Target, a peptide-binding protein from Thermodesulfobacteriota: MCLKESKMKTTDLKKMVKISVMAASIVAFSSVSSMAAEFVSVVKDGVNLRSGPATGNEVLFQLPAGYPLKVLARKGKWLKVSDFENDKGWIFNALVSKTPYVIVKVKECNARKGPGTNYPKVGSLAREVILKKVSRKGAWIKISHPKLTGWVHSKLVWP

Starting minibinder, 65 residues: MYLLNKEDQKELLKAIDELMKAYDKASEAGKSSKEAAELAEEIHEIIEMLVNILLILSPKEDEEQ

Two binder helices face a site formed by the target's strands (Arg50, Lys75, Trp78, Phe92) and loops (including Val43, Lys44, Ala54, Thr55, Lys77 and Asn93 to Leu95). Every structure and change in binding here is computed, not measured. Each mutant is compared with the current lead, initially the starting design. Residues belong to the binder unless marked as the target's.

## Mutant 1

Met20 packs against target Thr55, Trp78, Phe92 and Leu95. His44 touches target Lys77 and Phe92 and hydrogen-bonds to target Asn93. Do Met20 to Ile and His44 to Tyr make the complex more or less stable?

Prediction: More stable; this becomes the current lead. The pose shifts, and Ile20 loses target Leu95. Tyr44 keeps histidine's contacts and adds packing and a backbone hydrogen bond at target Ala94. Its longer reach may help, though neither mutation is tested alone.

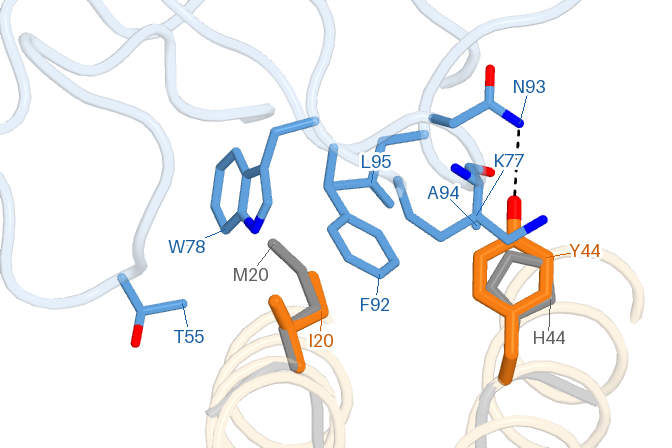
Met20 to Ile and His44 to Tyr near target Trp78, Phe92 and Ala94, with old side chains gray, new ones orange and target residues blue. Only one of the repeated predictions is pictured each time, with dashes for its possible hydrogen bonds; the text goes by what most predictions agree on, which may be fewer bonds.

## Mutant 2

Leu13 rests on target Gly46, while Glu45 has no lasting contact. Are Leu13 to Arg and Glu45 to Met likely to strengthen binding?

Prediction: No, they probably weaken it. Arg13 sits near target Lys44, suggesting repulsion, and the binder shifts, losing Asp17's salt bridge to target Arg50.

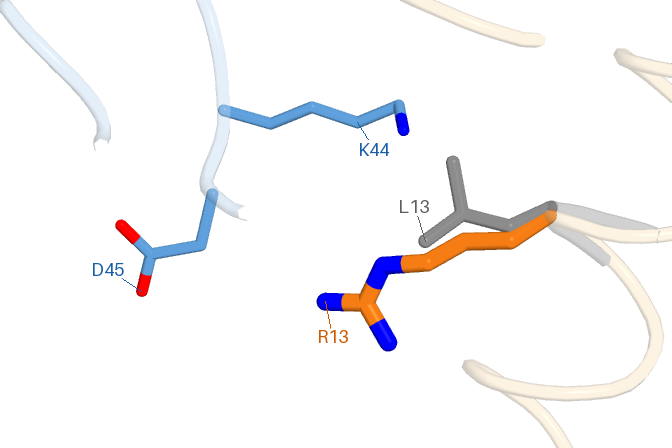
Leu13 to Arg near target Lys44 and Asp45.

## Mutant 3

Asp24 packs against and hydrogen-bonds to target Trp78; Glu42 has no stable partner. Where do Asp24 to Tyr and Glu42 to Ala belong: stronger binder, weaker binder or no change?

Prediction: Much weaker binder, with no reliable pose. A bulky ring may not fit aspartate's polar niche.

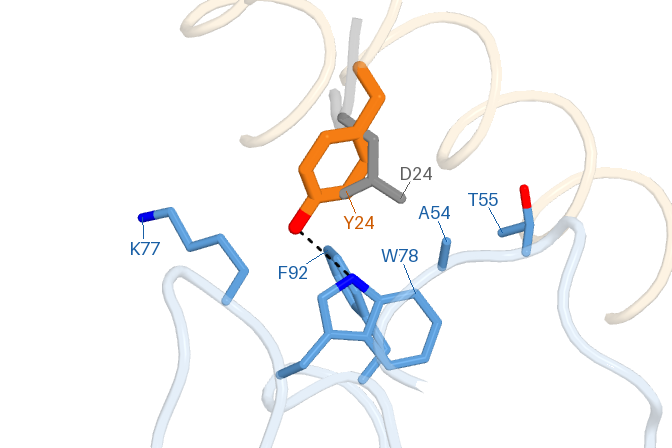
Asp24 to Tyr near target Thr55 and Trp78.

## Mutant 4

Val51 grazes target Val43, Ala94 and Leu95, and Asp62 touches target Pro146. How stable is the complex with Val51 to Tyr and Asp62 to Thr?

Prediction: Far less stable. No convincing pose emerges, perhaps because tyrosine crowds the space around position 51.

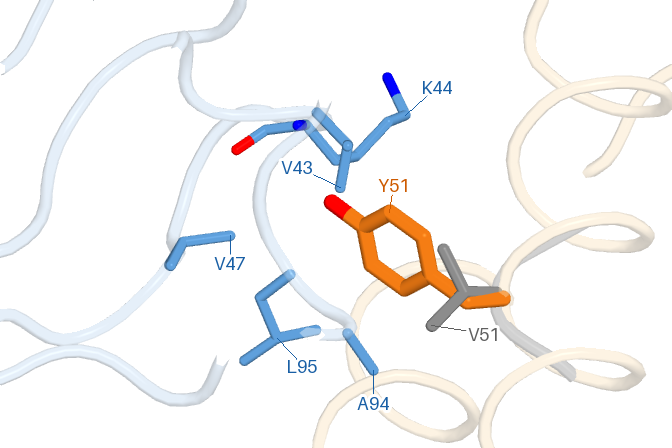
Val51 to Tyr, overlaid on the earlier pose near target Val43, Ala94 and Leu95.

## Mutant 5

Ala15 makes no regular contact, and Leu54 lies against target Lys44. Should Ala15 to Leu and Leu54 to Tyr tighten binding?

Prediction: No, they probably weaken it greatly. Tyr54 keeps the contact and Leu15 gains none. The pose shifts and Gln9 loses its hydrogen bond to target Lys44, but the contacts hardly explain so large a drop.

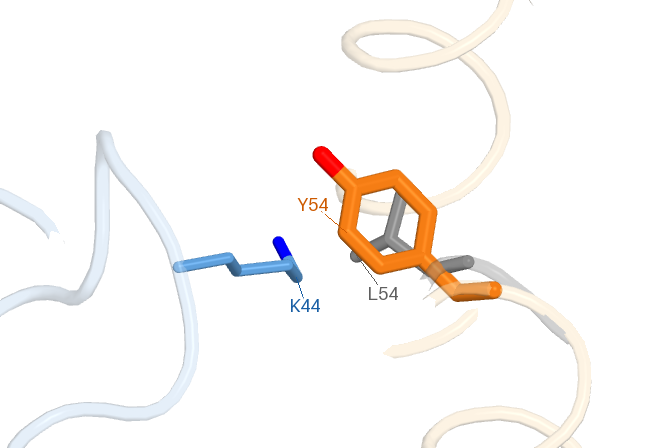
Leu54 to Tyr beside target Lys44.

## Mutant 6

Glu48 brushes target Ala94, and Glu61 brushes target Pro146. Do Glu48 to Lys and Glu61 to Asp give a stronger binder, a weaker one or no change?

Prediction: Stronger binder, and both carry forward. Lys48 still only brushes target Ala94, while Asp61 approaches the like-charged target Asp45. These contacts do not account for the gain.

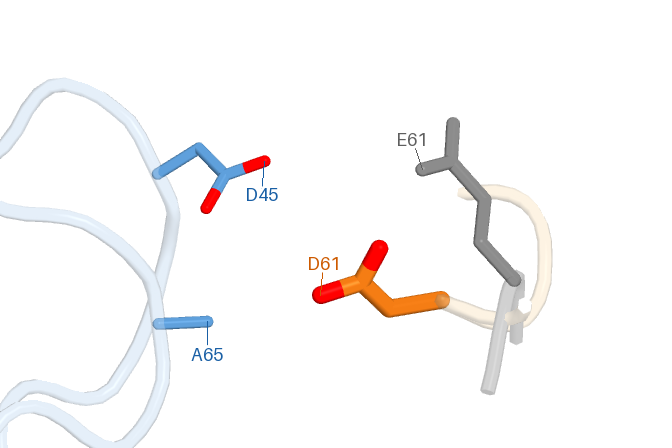
Glu61 to Asp near target Asp45 and Ala65.

## Mutant 7

In the tail, Asp62 touches target Pro146 and Glu63 touches target Lys147. Would Asp62 to His and Glu63 to Ile raise or lower the complex's stability?

Prediction: About equally stable, so the lead stays. His62 keeps its contact and Ile63 skims target His145 and Pro146, suggesting that these positions contribute little.

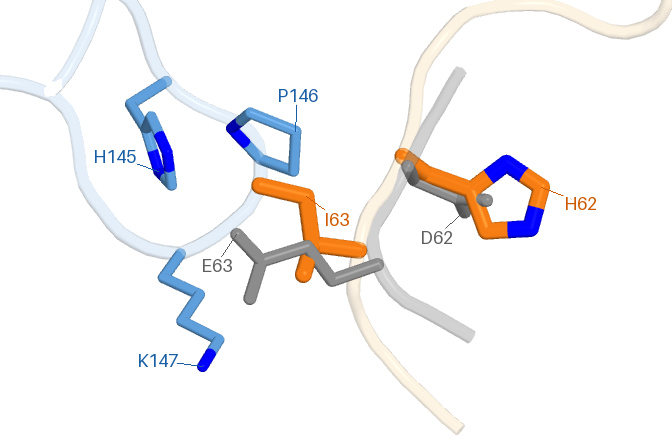
Asp62 to His and Glu63 to Ile near target His145, Pro146 and Lys147.

## Mutant 8

Asp24 hydrogen-bonds to target Trp78, and Asp61 lies near target Asp45. Are Asp24 to Lys and Asp61 to Ser likely to improve binding?

Prediction: No, binding probably becomes much weaker, and the pose is unresolved. Lysine cannot accept the tryptophan's hydrogen bond, which may outweigh any relief of repulsion in the tail.

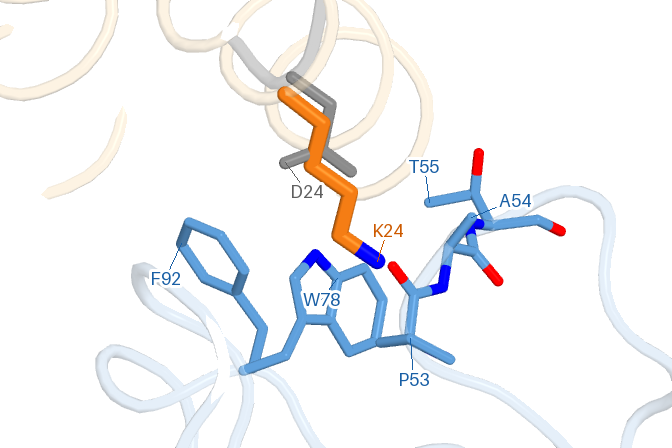
Asp24 to Lys, overlaid on the earlier pose near target Thr55 and Trp78.

## Mutant 9

Ile20 now meets target Thr55, Trp78, Phe92 and Leu95, and Leu54 meets target Lys44. Which bin suits Ile20 to Met with Leu54 to Tyr: stronger, weaker or unchanged?

Prediction: Stronger binder, and the new lead. Both positions keep their partners, but the pose shifts: Tyr23 hydrogen-bonds to the backbone of target Lys77, and Leu13 reaches target Lys44. Flexible methionine may seat the helix better. Tyr54 also appears in mutant 5, so its effect seems to depend on the accompanying changes.

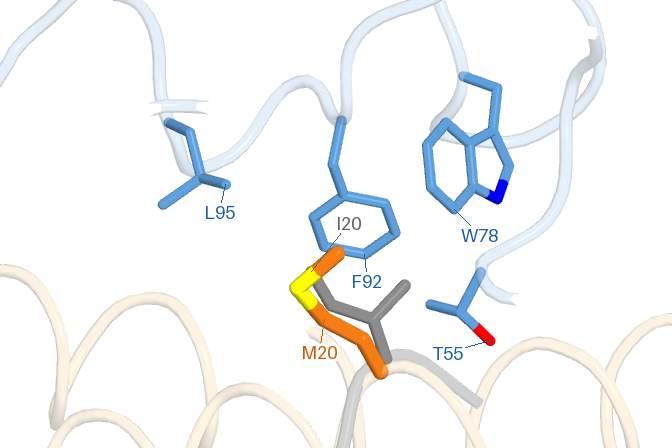
Ile20 to Met among target Thr55, Trp78, Phe92 and Leu95.

## Mutant 10

Neither Glu7 nor Asp8 holds a contact with the target. Is the complex more or less stable with Glu7 to Lys and Asp8 to Glu?

Prediction: About equally stable, and neither is kept. Both remain off the interface, probably why even a charge reversal is tolerated.

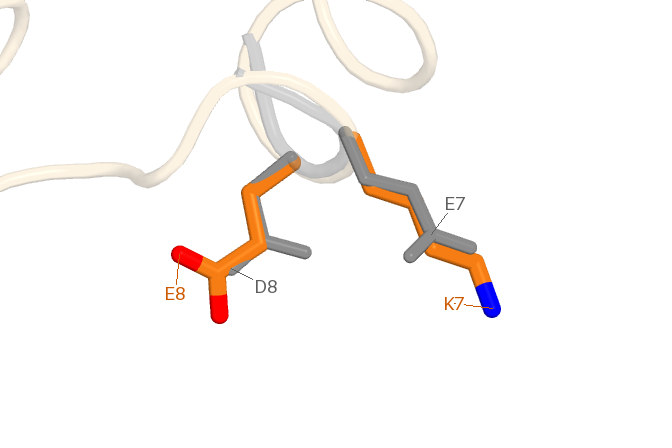
Glu7 to Lys and Asp8 to Glu, with no target residue close enough to draw.

## Mutant 11

Asp24 now hydrogen-bonds to target Thr55 and Trp78. Tyr44 touches target Lys77, Phe92 and Ala94 and hydrogen-bonds to target Asn93. Will Asp24 to Trp and Tyr44 to Asp strengthen binding?

Prediction: No, they probably weaken it severely, leaving no dependable pose. Crowding at 24 or the missing ring at 44 could each be responsible.

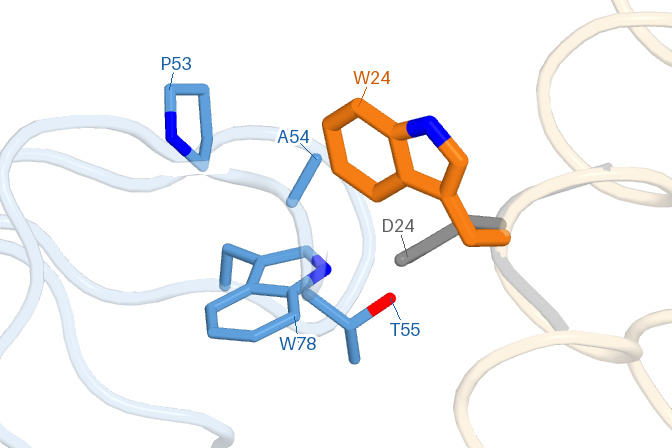
Asp24 to Trp, overlaid on the earlier pose near target Ala54, Thr55 and Trp78.

## Mutant 12

Asp24 hydrogen-bonds to target Trp78 and to both backbone and side chain of target Thr55. Leu55 touches target Val43. Do Asp24 to Asn and Leu55 to Gln sort as stronger, weaker or unchanged?

Prediction: Much weaker binder. In a shifted pose, Asn24 touches target Thr55 but forms none of those bonds, suggesting that the carboxylate matters beyond its size. Gln55 still meets target Val43, though its polar amide may suit it poorly.

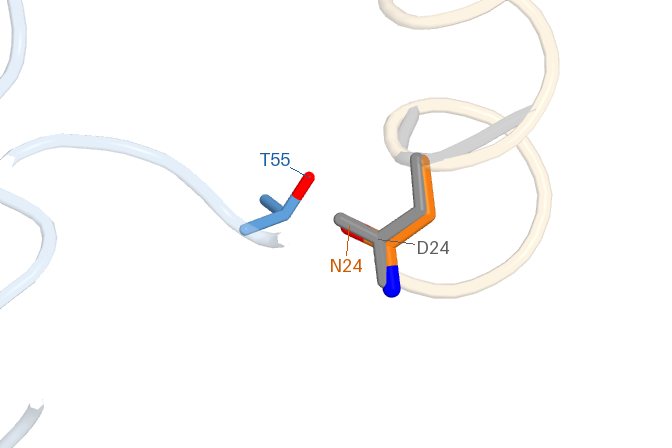
Asp24 to Asn beside target Thr55.

## Mutant 13

Leu13 leans on target Lys44, and Met20 on target Thr55, Trp78, Phe92 and Leu95. What do Leu13 to Met and Met20 to Ile do to the complex's stability?

Prediction: It is far less stable. Both keep their partners, but Tyr23 loses its hydrogen bond and Tyr44 leaves target Ala94. Branched isoleucine may disturb the neighbouring fit.

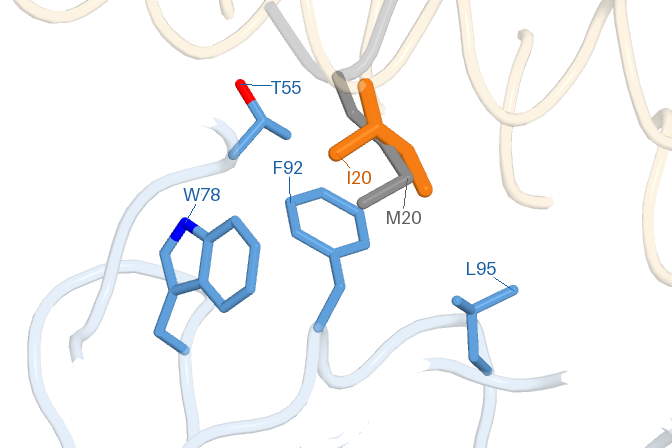
Met20 to Ile among target Thr55, Trp78, Phe92 and Leu95.

## Mutant 14

Met20 fills that same patch, while Val51 lightly touches target Val43, Ala94 and Leu95. Is Met20 to Ile with Val51 to Ile likely to bind more tightly?

Prediction: No, it probably binds more weakly. Ile51 packs against target Ala94 and Leu95, but Ile20 loses the latter. Tyr23's hydrogen bond disappears again, implicating the shared Ile20.

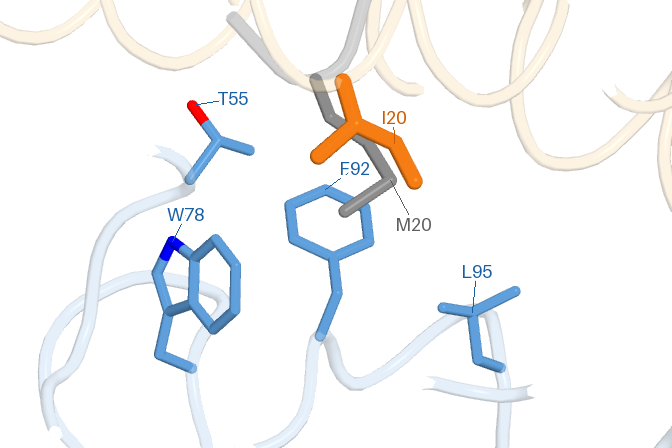
Met20 to Ile near target Trp78, Phe92 and Leu95.

## Mutant 15

Met20 and Tyr44 both press against target Phe92. Do Met20 to Phe and Tyr44 to Val make a stronger, weaker or unchanged binder?

Prediction: Much weaker binder, without a trustworthy pose. Phenylalanine may be too rigid, and valine too short to replace tyrosine's packing and hydrogen bonding.

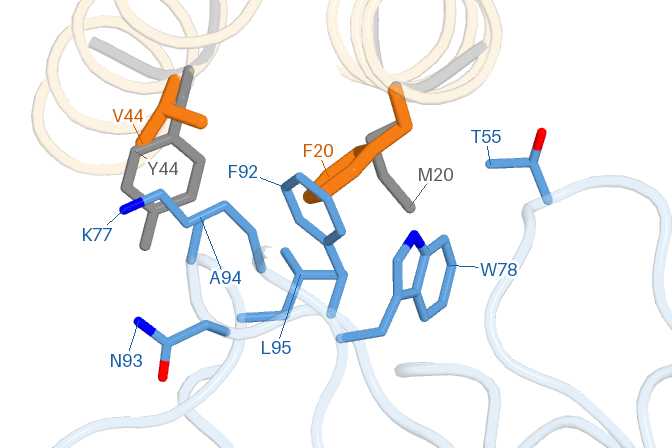
Met20 to Phe and Tyr44 to Val, overlaid on the earlier pose near target Trp78, Phe92 and Asn93.

## Mutant 16

Tyr23 packs against target Lys77 and Phe92 and hydrogen-bonds to that lysine's backbone. Tyr54 rests on target Lys44. Would Tyr23 to Phe and Tyr54 to Leu leave the complex more or less stable?

Prediction: Less stable. Both keep their packing, but Phe23 lacks the bonding hydroxyl, a plausible cost. Asp24 also loses target Trp78, and Leu13 loses target Lys44.

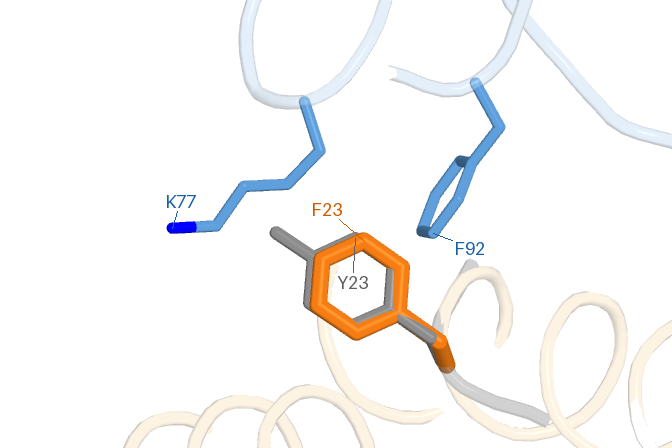
Tyr23 to Phe beside target Lys77 and Phe92.

## Mutant 17

With the same tyrosines on target Lys77, Phe92 and Lys44, are Tyr23 to His and Tyr54 to Ile likely to strengthen binding?

Prediction: No, they probably weaken it. His23 packs but misses the backbone bond, perhaps being too short. Ile54 has no lasting contact, and Asp24 again loses target Trp78.

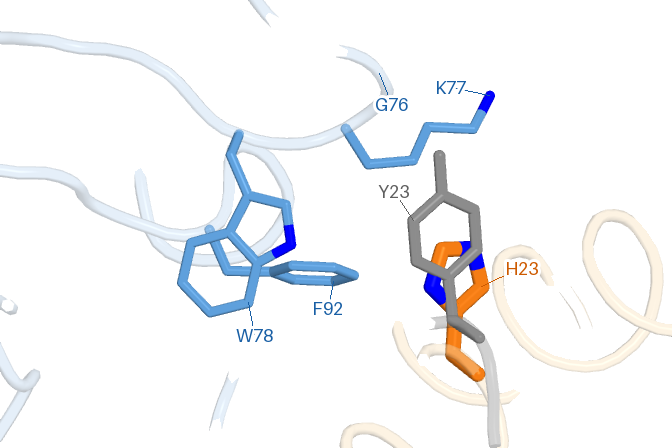
Tyr23 to His near target Lys77, Trp78 and Phe92.

## Mutant 18

Glu41 forms a salt bridge with target Lys77, and Tyr54 touches target Lys44. In which bin do Glu41 to Asp and Tyr54 to Leu fall: stronger, weaker or unchanged?

Prediction: Much weaker binder. Leu54 keeps its contact, but Asp41 loses the bridge, and the shifted pose breaks Tyr23's hydrogen bond. The drop exceeds that of mutant 16, which shares Leu54, hinting that glutamate's length matters.

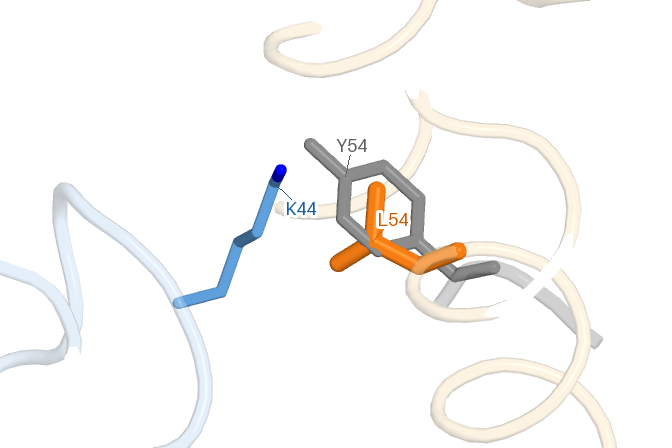
Tyr54 to Leu beside target Lys44.

## The best design

Mutant 9 is the overall best: MYLLNKEDQKELLKAIDELMKAYDKASEAGKSSKEAAELAEEIYEIIKMLVNIYLILSPKDDEEQ

It carries His44 to Tyr, Glu48 to Lys, Leu54 to Tyr and Glu61 to Asp, with Met20 restored. It is predicted to bind far better than the start, through a confidently modelled interface.

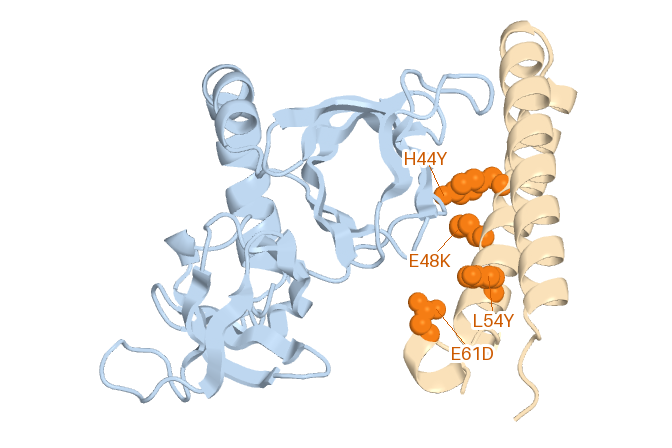
The whole final complex, with the target pale blue, the binder pale orange and side chains that differ from the start as orange spheres.

## What this target wants

The predictions favor a hydrophobic centre on target Trp78 and Phe92, supplied by flexible Met20 and supported by Ile47. Around it they favor Asp24, accepting hydrogen bonds from target Thr55 and Trp78, and tyrosines at 23 and 44 that both pack and hydrogen-bond. Glu41 supplies an acid long enough to reach target Lys77. At the other end, Leu13 and Tyr54 cover target Lys44, and Leu55 meets target Val43.

Because the mutations come in pairs, individual preferences remain inferences. The predictions argue most consistently against replacing Asp24, and also against small residues at 44, a bulky ring at 51, positive charge at 13 and, once Tyr54 is present, isoleucine at 20. Positions 7, 8, 62 and 63 appear tolerant.